# Replacements in a minibinder against a DUF433 domain-containing protein

The target, a DUF433 domain-containing protein from Bacteroidota: MNFENKPKIGSGIYSASEIAIILRVPYRKVYTWMNKYWDGRIGKEFGSKYSWDINGKRAVSFHTFIEFYVMMRFSEAGVKPRQVLEAHRELSKMYSTAFPFARKEVLKGINSDGKHIFLKTIDGIIELNGTKQFNLDLIEIFFINLEFDKDNLASRFWPIGKDKSILVDPKRRFGHPVIDGKNIYPEIIYNHHKAGDPIAYIAHVYQISEAEVNHALEYCKAA

The starting minibinder, 64 residues long: DEEVEYIARIGRKLLKISDNKQVKRFLKIYEKAKKEGFTIADKIEYVFLAKKVVMYGELYLGSQ

Predicted structure:
Amino acid sequence: MNFENKPKIGSGIYSASEIAIILRVPYRKVYTWMNKYWDGRIGKEFGSKYSWDINGKRAVSFHTFIEFYVMMRFSEAGVKPRQVLEAHRELSKMYSTAFPFARKEVLKGINSDGKHIFLKTIDGIIELNGTKQFNLDLIEIFFINLEFDKDNLASRFWPIGKDKSILVDPKRRFGHPVIDGKNIYPEIIYNHHKAGDPIAYIAHVYQISEAEVNHALEYCKAA
Amino acid sequence: DEEVEYIARIGRKLLKISDNKQVKRFLKIYEKAKKEGFTIADKIEYVFLAKKVVMYGELYLGSQ
């Protein structure tokens, strides 16, 4: 299926290096997902590219970034890339979308209703792990970090979980991670702390809680 | 809209204290887009540079 993929400032534009930082994975993995898998295998079959390559800089949309997040979760569960890409192809056809992993009903259906349909598409995935508990764990893992809009498309991402204050929203600060509510880059908080400023001082200066300071430090330390 | 103008002001302030090529390039794209709109290529470059201009502003200009 062909799909239109035009960059929009308010809809998210991300480099491989940004995605690697946000997802907390090696740059080489993101580059492989972007170049070899999404643009290569999926994109060649669809006759379209997921990335934009302008003057040697490659970027993708927020929805492609979310699909890399889903790939990351499958990889953590021991699912081989070939199986993920085959599932993507079948789900794209079934739901008439180039971004099946960015849709709530698709992610929900992988583990709950799609046994006859999704078992054929992801049978090797479920059989490799062999338990319904694993399927339940995948559903919960996907949704820990994701919010969806009224059209069931992924709309916001929480790199260290929704119970912590670091948010990726393509409509805020060009999609750069922020401390929710104040739109402060967590790197700013981290730089203050590295310079020796106490947590309480940073919290006072930026009018955020000490918990929010610690969430920013947690995000930046693991990156 | 207002955020776009705010970031342009940050860029101009940064150039008063530094000869930063990325900030210069950001402002060039911003001024072109005001007159002619964004090309696809300019849209992508604008977003990456805008993220950096905000970061530099927070680091080097402070909260004001």

All structures and binding effects here come from computation, and only experiments could confirm them.

The site is built largely from target loops, and the binder lays its third helix across them. The start of that helix, including I44, V47 and F48, covers a hydrophobic patch around target P7, I9, I13, W52 and I54. In the middle, binder K51 pairs with target E18 beside F174. Further along, binder V54, M55, E58 and L59 meet the surface around target Y185 and I188. Helix 1 comes in from the side, with E3 forming a salt bridge to target R173 and I7 resting on target F174.

Each mutant is made from the running best and compared with it. All replacements are in the binder.

## Y6F

Y6F leaves predicted binding about the same. This helix 1 tyrosine has no steady contact with the target, and phenylalanine only grazes target R173, so the hydroxyl seems to matter little. The starting design remains the running best.

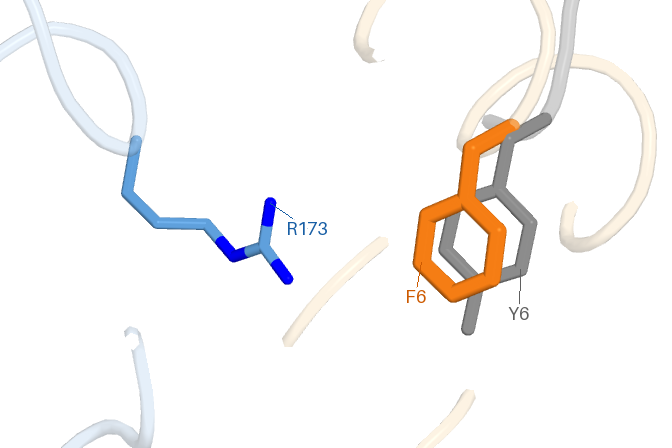
Y6F beside target R173, with the old side chain in gray, the new one in orange and target residues in blue. Only one of the repeated predictions is pictured each time, with dashes for its possible hydrogen bonds; some don't hold up in repeat predictions, and the text doesn't count them.

## M55F

With M55F, predicted binding is much stronger, and this mutant becomes the running best. Phenylalanine lies against the same target residues as methionine: Y185, E187 and I188. Nearby, binder V54 gains target F174, while binder L59 loses target N191. Since the partners at position 55 are unchanged, the gain probably reflects fit, with a broad, rigid ring covering this surface better than a flexible chain.

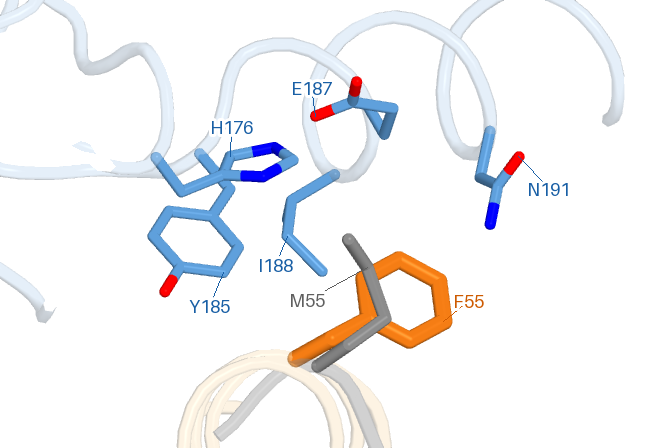
M55F among target H176, Y185, E187, I188 and N191.

## K51F/E58I

The predicted effect of K51F/E58I is strongly negative, and the pair is dropped. The model cannot place this mutant reliably. In the running best, K51 forms a salt bridge with target E18, donates a hydrogen bond to the I13 backbone and lies along F174 and H176, while binder E58 touches target I188. Phenylalanine can make neither of the lysine's polar bonds, a likely cause, although the two replacements are not separated.

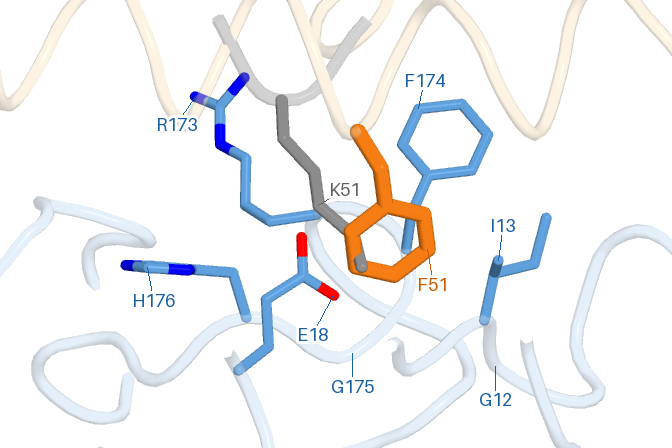
K51F with surrounding target residues, including I13, E18, F174 and H176.

## S63N

S63N makes no appreciable difference to predicted binding and is not kept. The serine, in the binder's C-terminal loop, has no consistent partner. Asparagine reaches target Y206, but that peripheral contact apparently adds little.

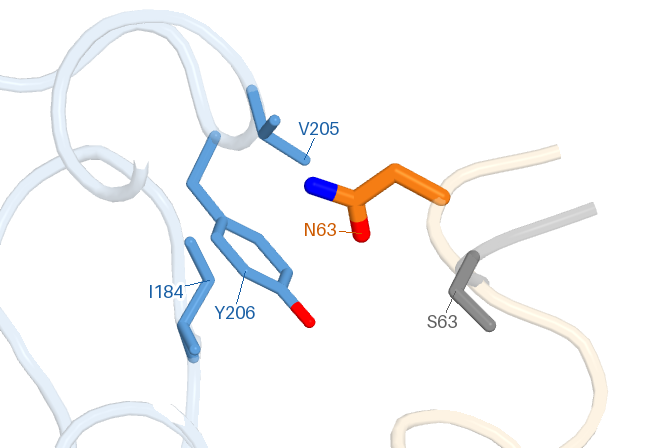
S63N near target I184, V205 and Y206, with the old binder laid onto the new pose.

## F48W

F48W is less likely to bind, by the model, so F48 stays. The phenylalanine on helix 3 nestles among target I13, Y14, S15, E18 and A59. Tryptophan retains only S15, and binder L59 also loses target I188. The larger indole seems unable to settle into the space that the phenyl ring occupies.

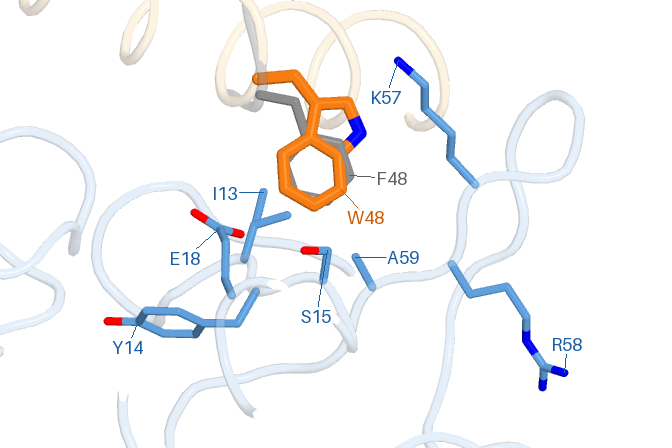
F48W with target residues including I13, Y14, S15, E18 and A59.

## I44A/V47M

I44A/V47M comes out about level in predicted binding, and the running best stands. The pose, however, changes. I44 normally sits among target P7, I13, W52 and I54, and V47 against target I9 and I13. In the mutant, A44 meets target I188, across the site, and M47 has no steady partner. The tie therefore describes another arrangement and does not show that the original one tolerates these replacements.

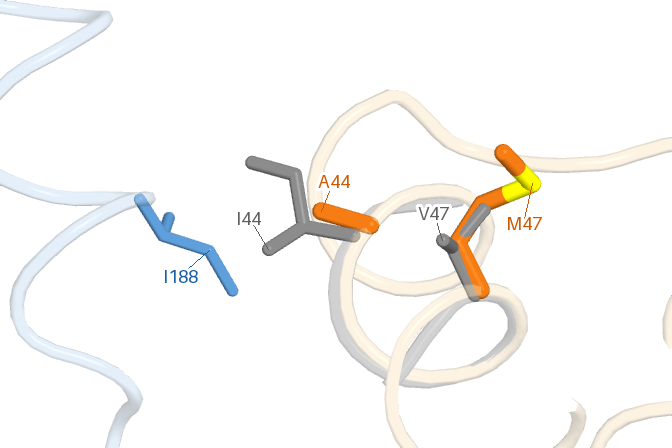
I44A/V47M and target I188, with the old binder laid onto the new pose.

## V54E

Predicted binding is much weaker with V54E, which is discarded. Valine on helix 3 fits against target R173, F174 and Y185. Glutamate still touches R173 and F174, forms a salt bridge with R173 and hydrogen-bonds to Y185. Binder E58 also pairs with that arginine, while binder E3 loses its bridge to it. The new bonds probably fail to repay the cost of stripping water from a carboxylate and displacing an existing partner.

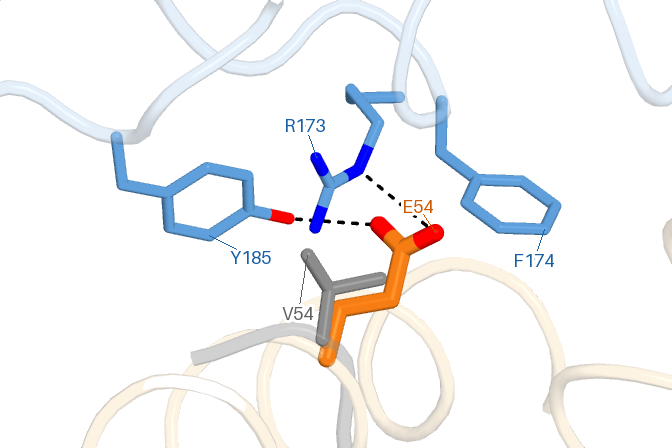
V54E against target R173, F174 and Y185.

## V54A/F55I

V54A/F55I has a large negative predicted effect and is not carried forward. Alanine keeps target Y185 but loses R173 and F174. Isoleucine touches target H176 and Y185, giving up E187 and I188. Binder K51 also loses target H176, while binder E58 gains target Y185. Shrinking both neighbours likely leaves this stretch underfilled, though their separate shares are unknown.

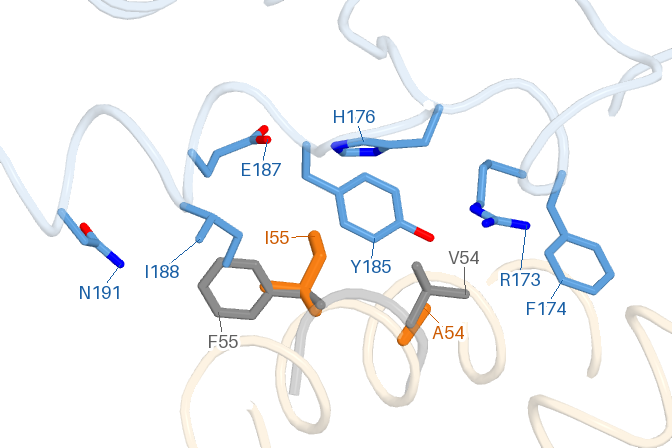
V54A/F55I with target residues including R173, F174, H176, Y185 and I188.

## I44S/E45D

The model rates I44S/E45D less likely to bind, so the running best is unchanged. The binder adopts a different pose, with S44 at target I188, away from the hydrophobic patch that held I44. E45 had no steady contact, whereas D45 forms a salt bridge with target R173 and a hydrogen bond with Y185. Both mutants that shrink I44 shift the pose, suggesting that it helps position the helix, but each carries a second replacement.

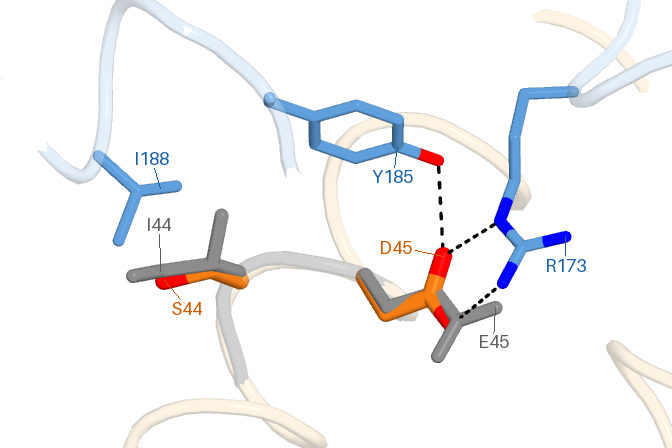
I44S/E45D near target R173, Y185 and I188, with the old binder laid onto the new pose.

## K43R/K51L

K43R/K51L is far less likely to bind, by the model, and is set aside. No trustworthy arrangement of the complex emerges. K43 ordinarily hydrogen-bonds to the backbone of target P7 and leans on P7 and I9. Arginine preserves that side chain's charge, but leucine at 51 cannot bond to target E18 or the I13 backbone. Loss of K51 is shared with K51F/E58I, making it the main suspect, although it is never replaced alone.

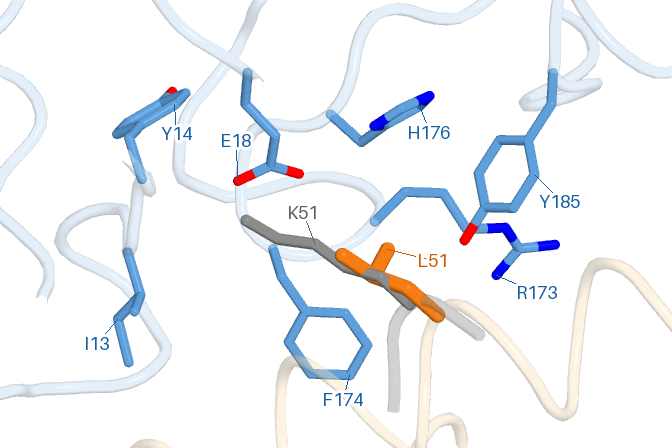
K51L with target residues including I13, E18, F174 and H176.

## E58Q

E58Q strengthens predicted binding and joins M55F in the running best. Near the end of helix 3, glutamate merely rests on target I188. Glutamine keeps that contact, adds I184 and hydrogen-bonds to the backbone of target N183 and Y185. An amide can donate hydrogen bonds as well as accept them, which plausibly suits this loop better than a carboxylate.

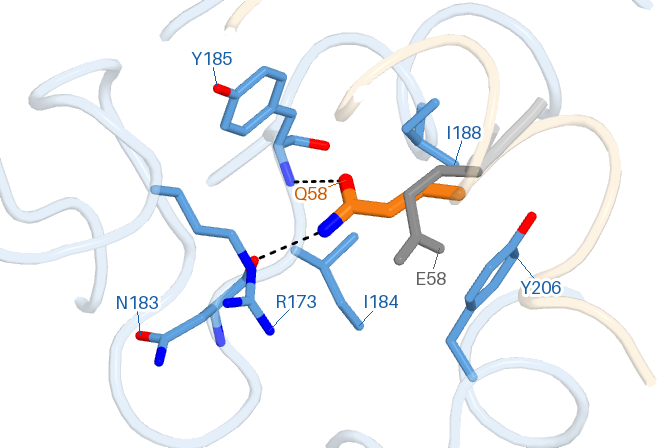
E58Q with target residues including N183, I184, Y185 and I188.

## E45W

The predicted effect of E45W is essentially neutral, and E45 stays. Glutamate only brushes target K57. Tryptophan lies against target I54 and K57, and binder F48 also gains K57. Extra contact at this edge of the interface appears to be worth little.

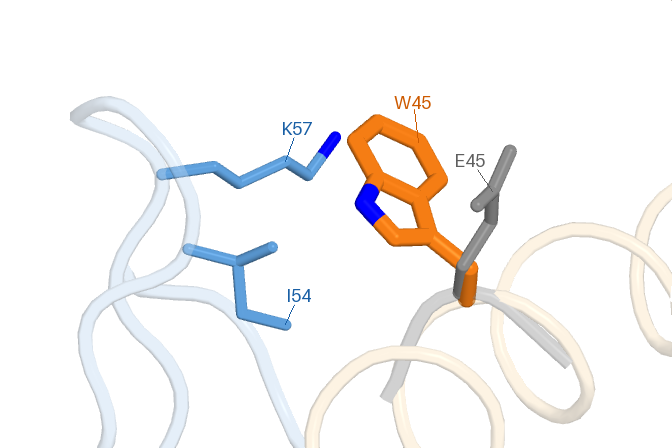
E45W beside target I54 and K57.

## F38T/A50G

Predicted binding falls sharply with F38T/A50G, and neither replacement is kept. The model finds no dependable pose. In the running best, F38 in the loop before helix 3 covers target I9, and A50 sits against target F174. Threonine offers less hydrophobic surface, while glycine removes a methyl group and tends to destabilize helices. Either or both could be responsible.

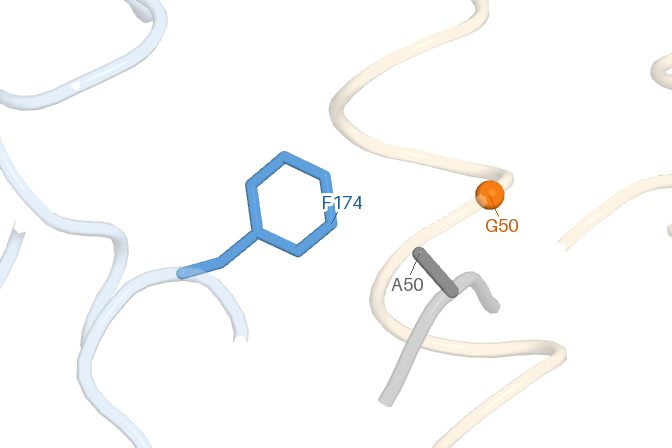
A50G beside target F174.

## V47I

V47I weakens predicted binding, so valine is retained. Both side chains contact target I9 and I13, but their neighbours adjust. Binder I44 loses target I13 and binder K51 loses target H176, while binder K43 and F48 gain target K8 and E18, respectively. The extra carbon may nudge an already snug helix out of its best fit.

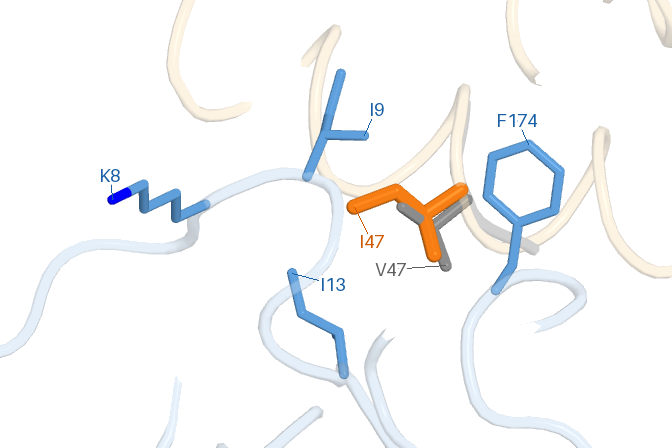
V47I among target K8, I9, I13 and F174.

## E3W

With E3W, predicted binding hardly moves, and the running best stays. The helix 1 glutamate touches target R173 and F174, engaging R173 through both a salt bridge and a hydrogen bond to its backbone. Tryptophan simply lies against R173, and binder V54 loses touch with that arginine. A broad ring against arginine may compensate for the missing polar bonds.

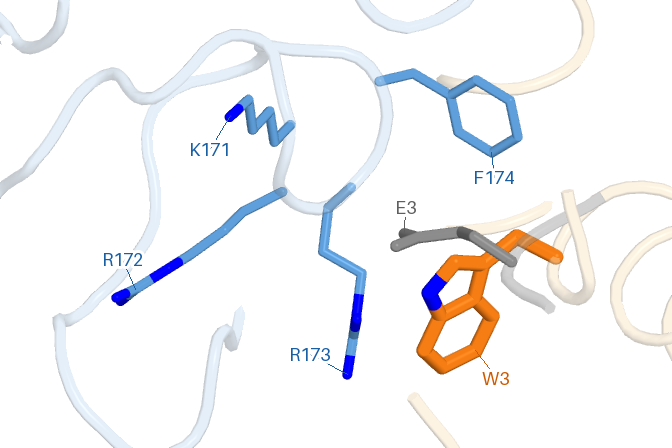
E3W near target K171, R172, R173 and F174.

## I7A/S63N

I7A/S63N has a positive predicted effect, and both replacements enter the running best. Alanine on helix 1 preserves the isoleucine's contact with target F174. Where S63 only skims target Y206, N63 hydrogen-bonds to the backbone of target K182 and touches I184. Binder E3 and Y6 gain target R172 and R173, respectively, and binder Q58 adds a backbone hydrogen bond with target Y206.

S63N alone was neutral, but that was before E58Q. The gain could come from alanine letting helix 1 settle closer, from asparagine working alongside Q58, or from both.

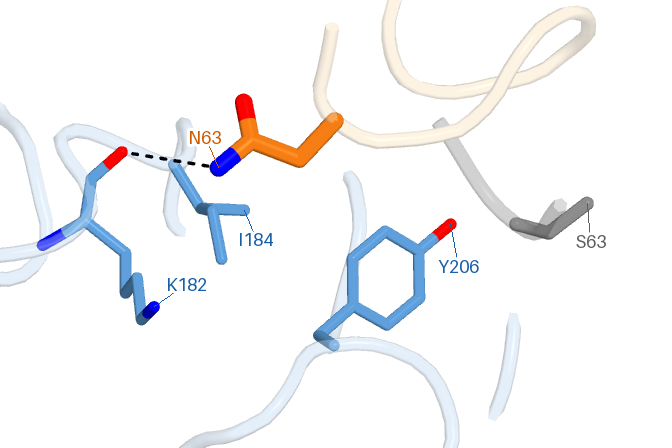
S63N near target K182, I184 and Y206, with the old binder laid onto the new pose.

## E3I

E3I gives weaker predicted binding and is not adopted. Glutamate touches target R172 and holds R173 by its salt bridge and backbone hydrogen bond. Isoleucine makes no lasting contact, and the pose changes. Given that tryptophan was tolerated earlier, charge alone is unlikely to be the explanation. Isoleucine may fall short because it offers the arginine neither a counter-charge nor a broad ring.

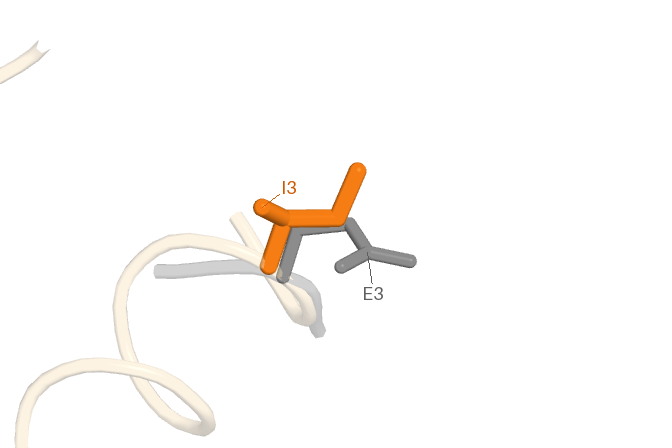
E3I with the old binder laid onto the new pose and no target residue close enough to be drawn.

## I7A/M55F/E58Q/S63N

The best design of the series carries I7A/M55F/E58Q/S63N. Its predicted binding is much stronger than that of the start, and its interface is modelled with confidence.

Its sequence: DEEVEYAARIGRKLLKISDNKQVKRFLKIYEKAKKEGFTIADKIEYVFLAKKVVFYGQLYLGNQ

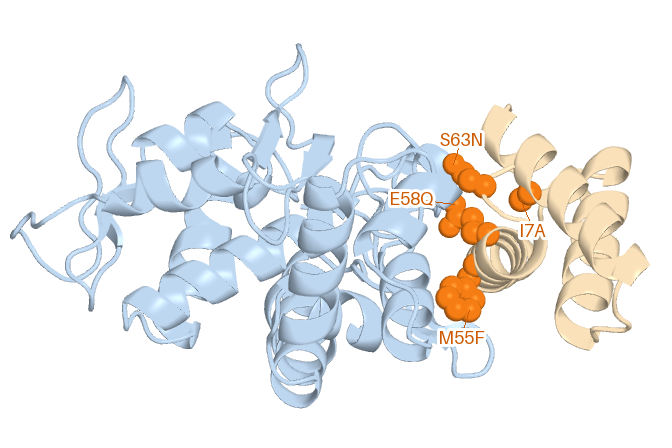
The whole complex, with the target in pale blue, the binder in pale orange and the I7A/M55F/E58Q/S63N side chains as orange spheres.

## What this target wants from a binder

The predictions favor an interface carried by helix 3, with hydrophobic side chains of closely matched size. I44, V47 and F48 cover the patch around target I13, while V54 and an aromatic F55 cover the surface from target F174 to Y185 and I188. Between them, lysine at binder position 51 satisfies target E18 and the I13 backbone. The case for keeping K51, like that for F38, I44 and A50, rests on paired replacements.

Toward the binder's C terminus, the predictions favor a neutral amide at 58 that bonds to the backbone of target N183 and Y185. Asparagine at 63 and alanine at 7 are favored as a pair. Binder position 3 does best with a side chain that engages target R173, as glutamate and tryptophan both do.

The predictions argue against extra bulk at 47 or 48, a carboxylate at 54, shrinking 54 and 55 together, a hydrophobic residue at 51 and isoleucine at 3. Added contacts at the rim, as with tryptophan at 45, need not bring any predicted gain.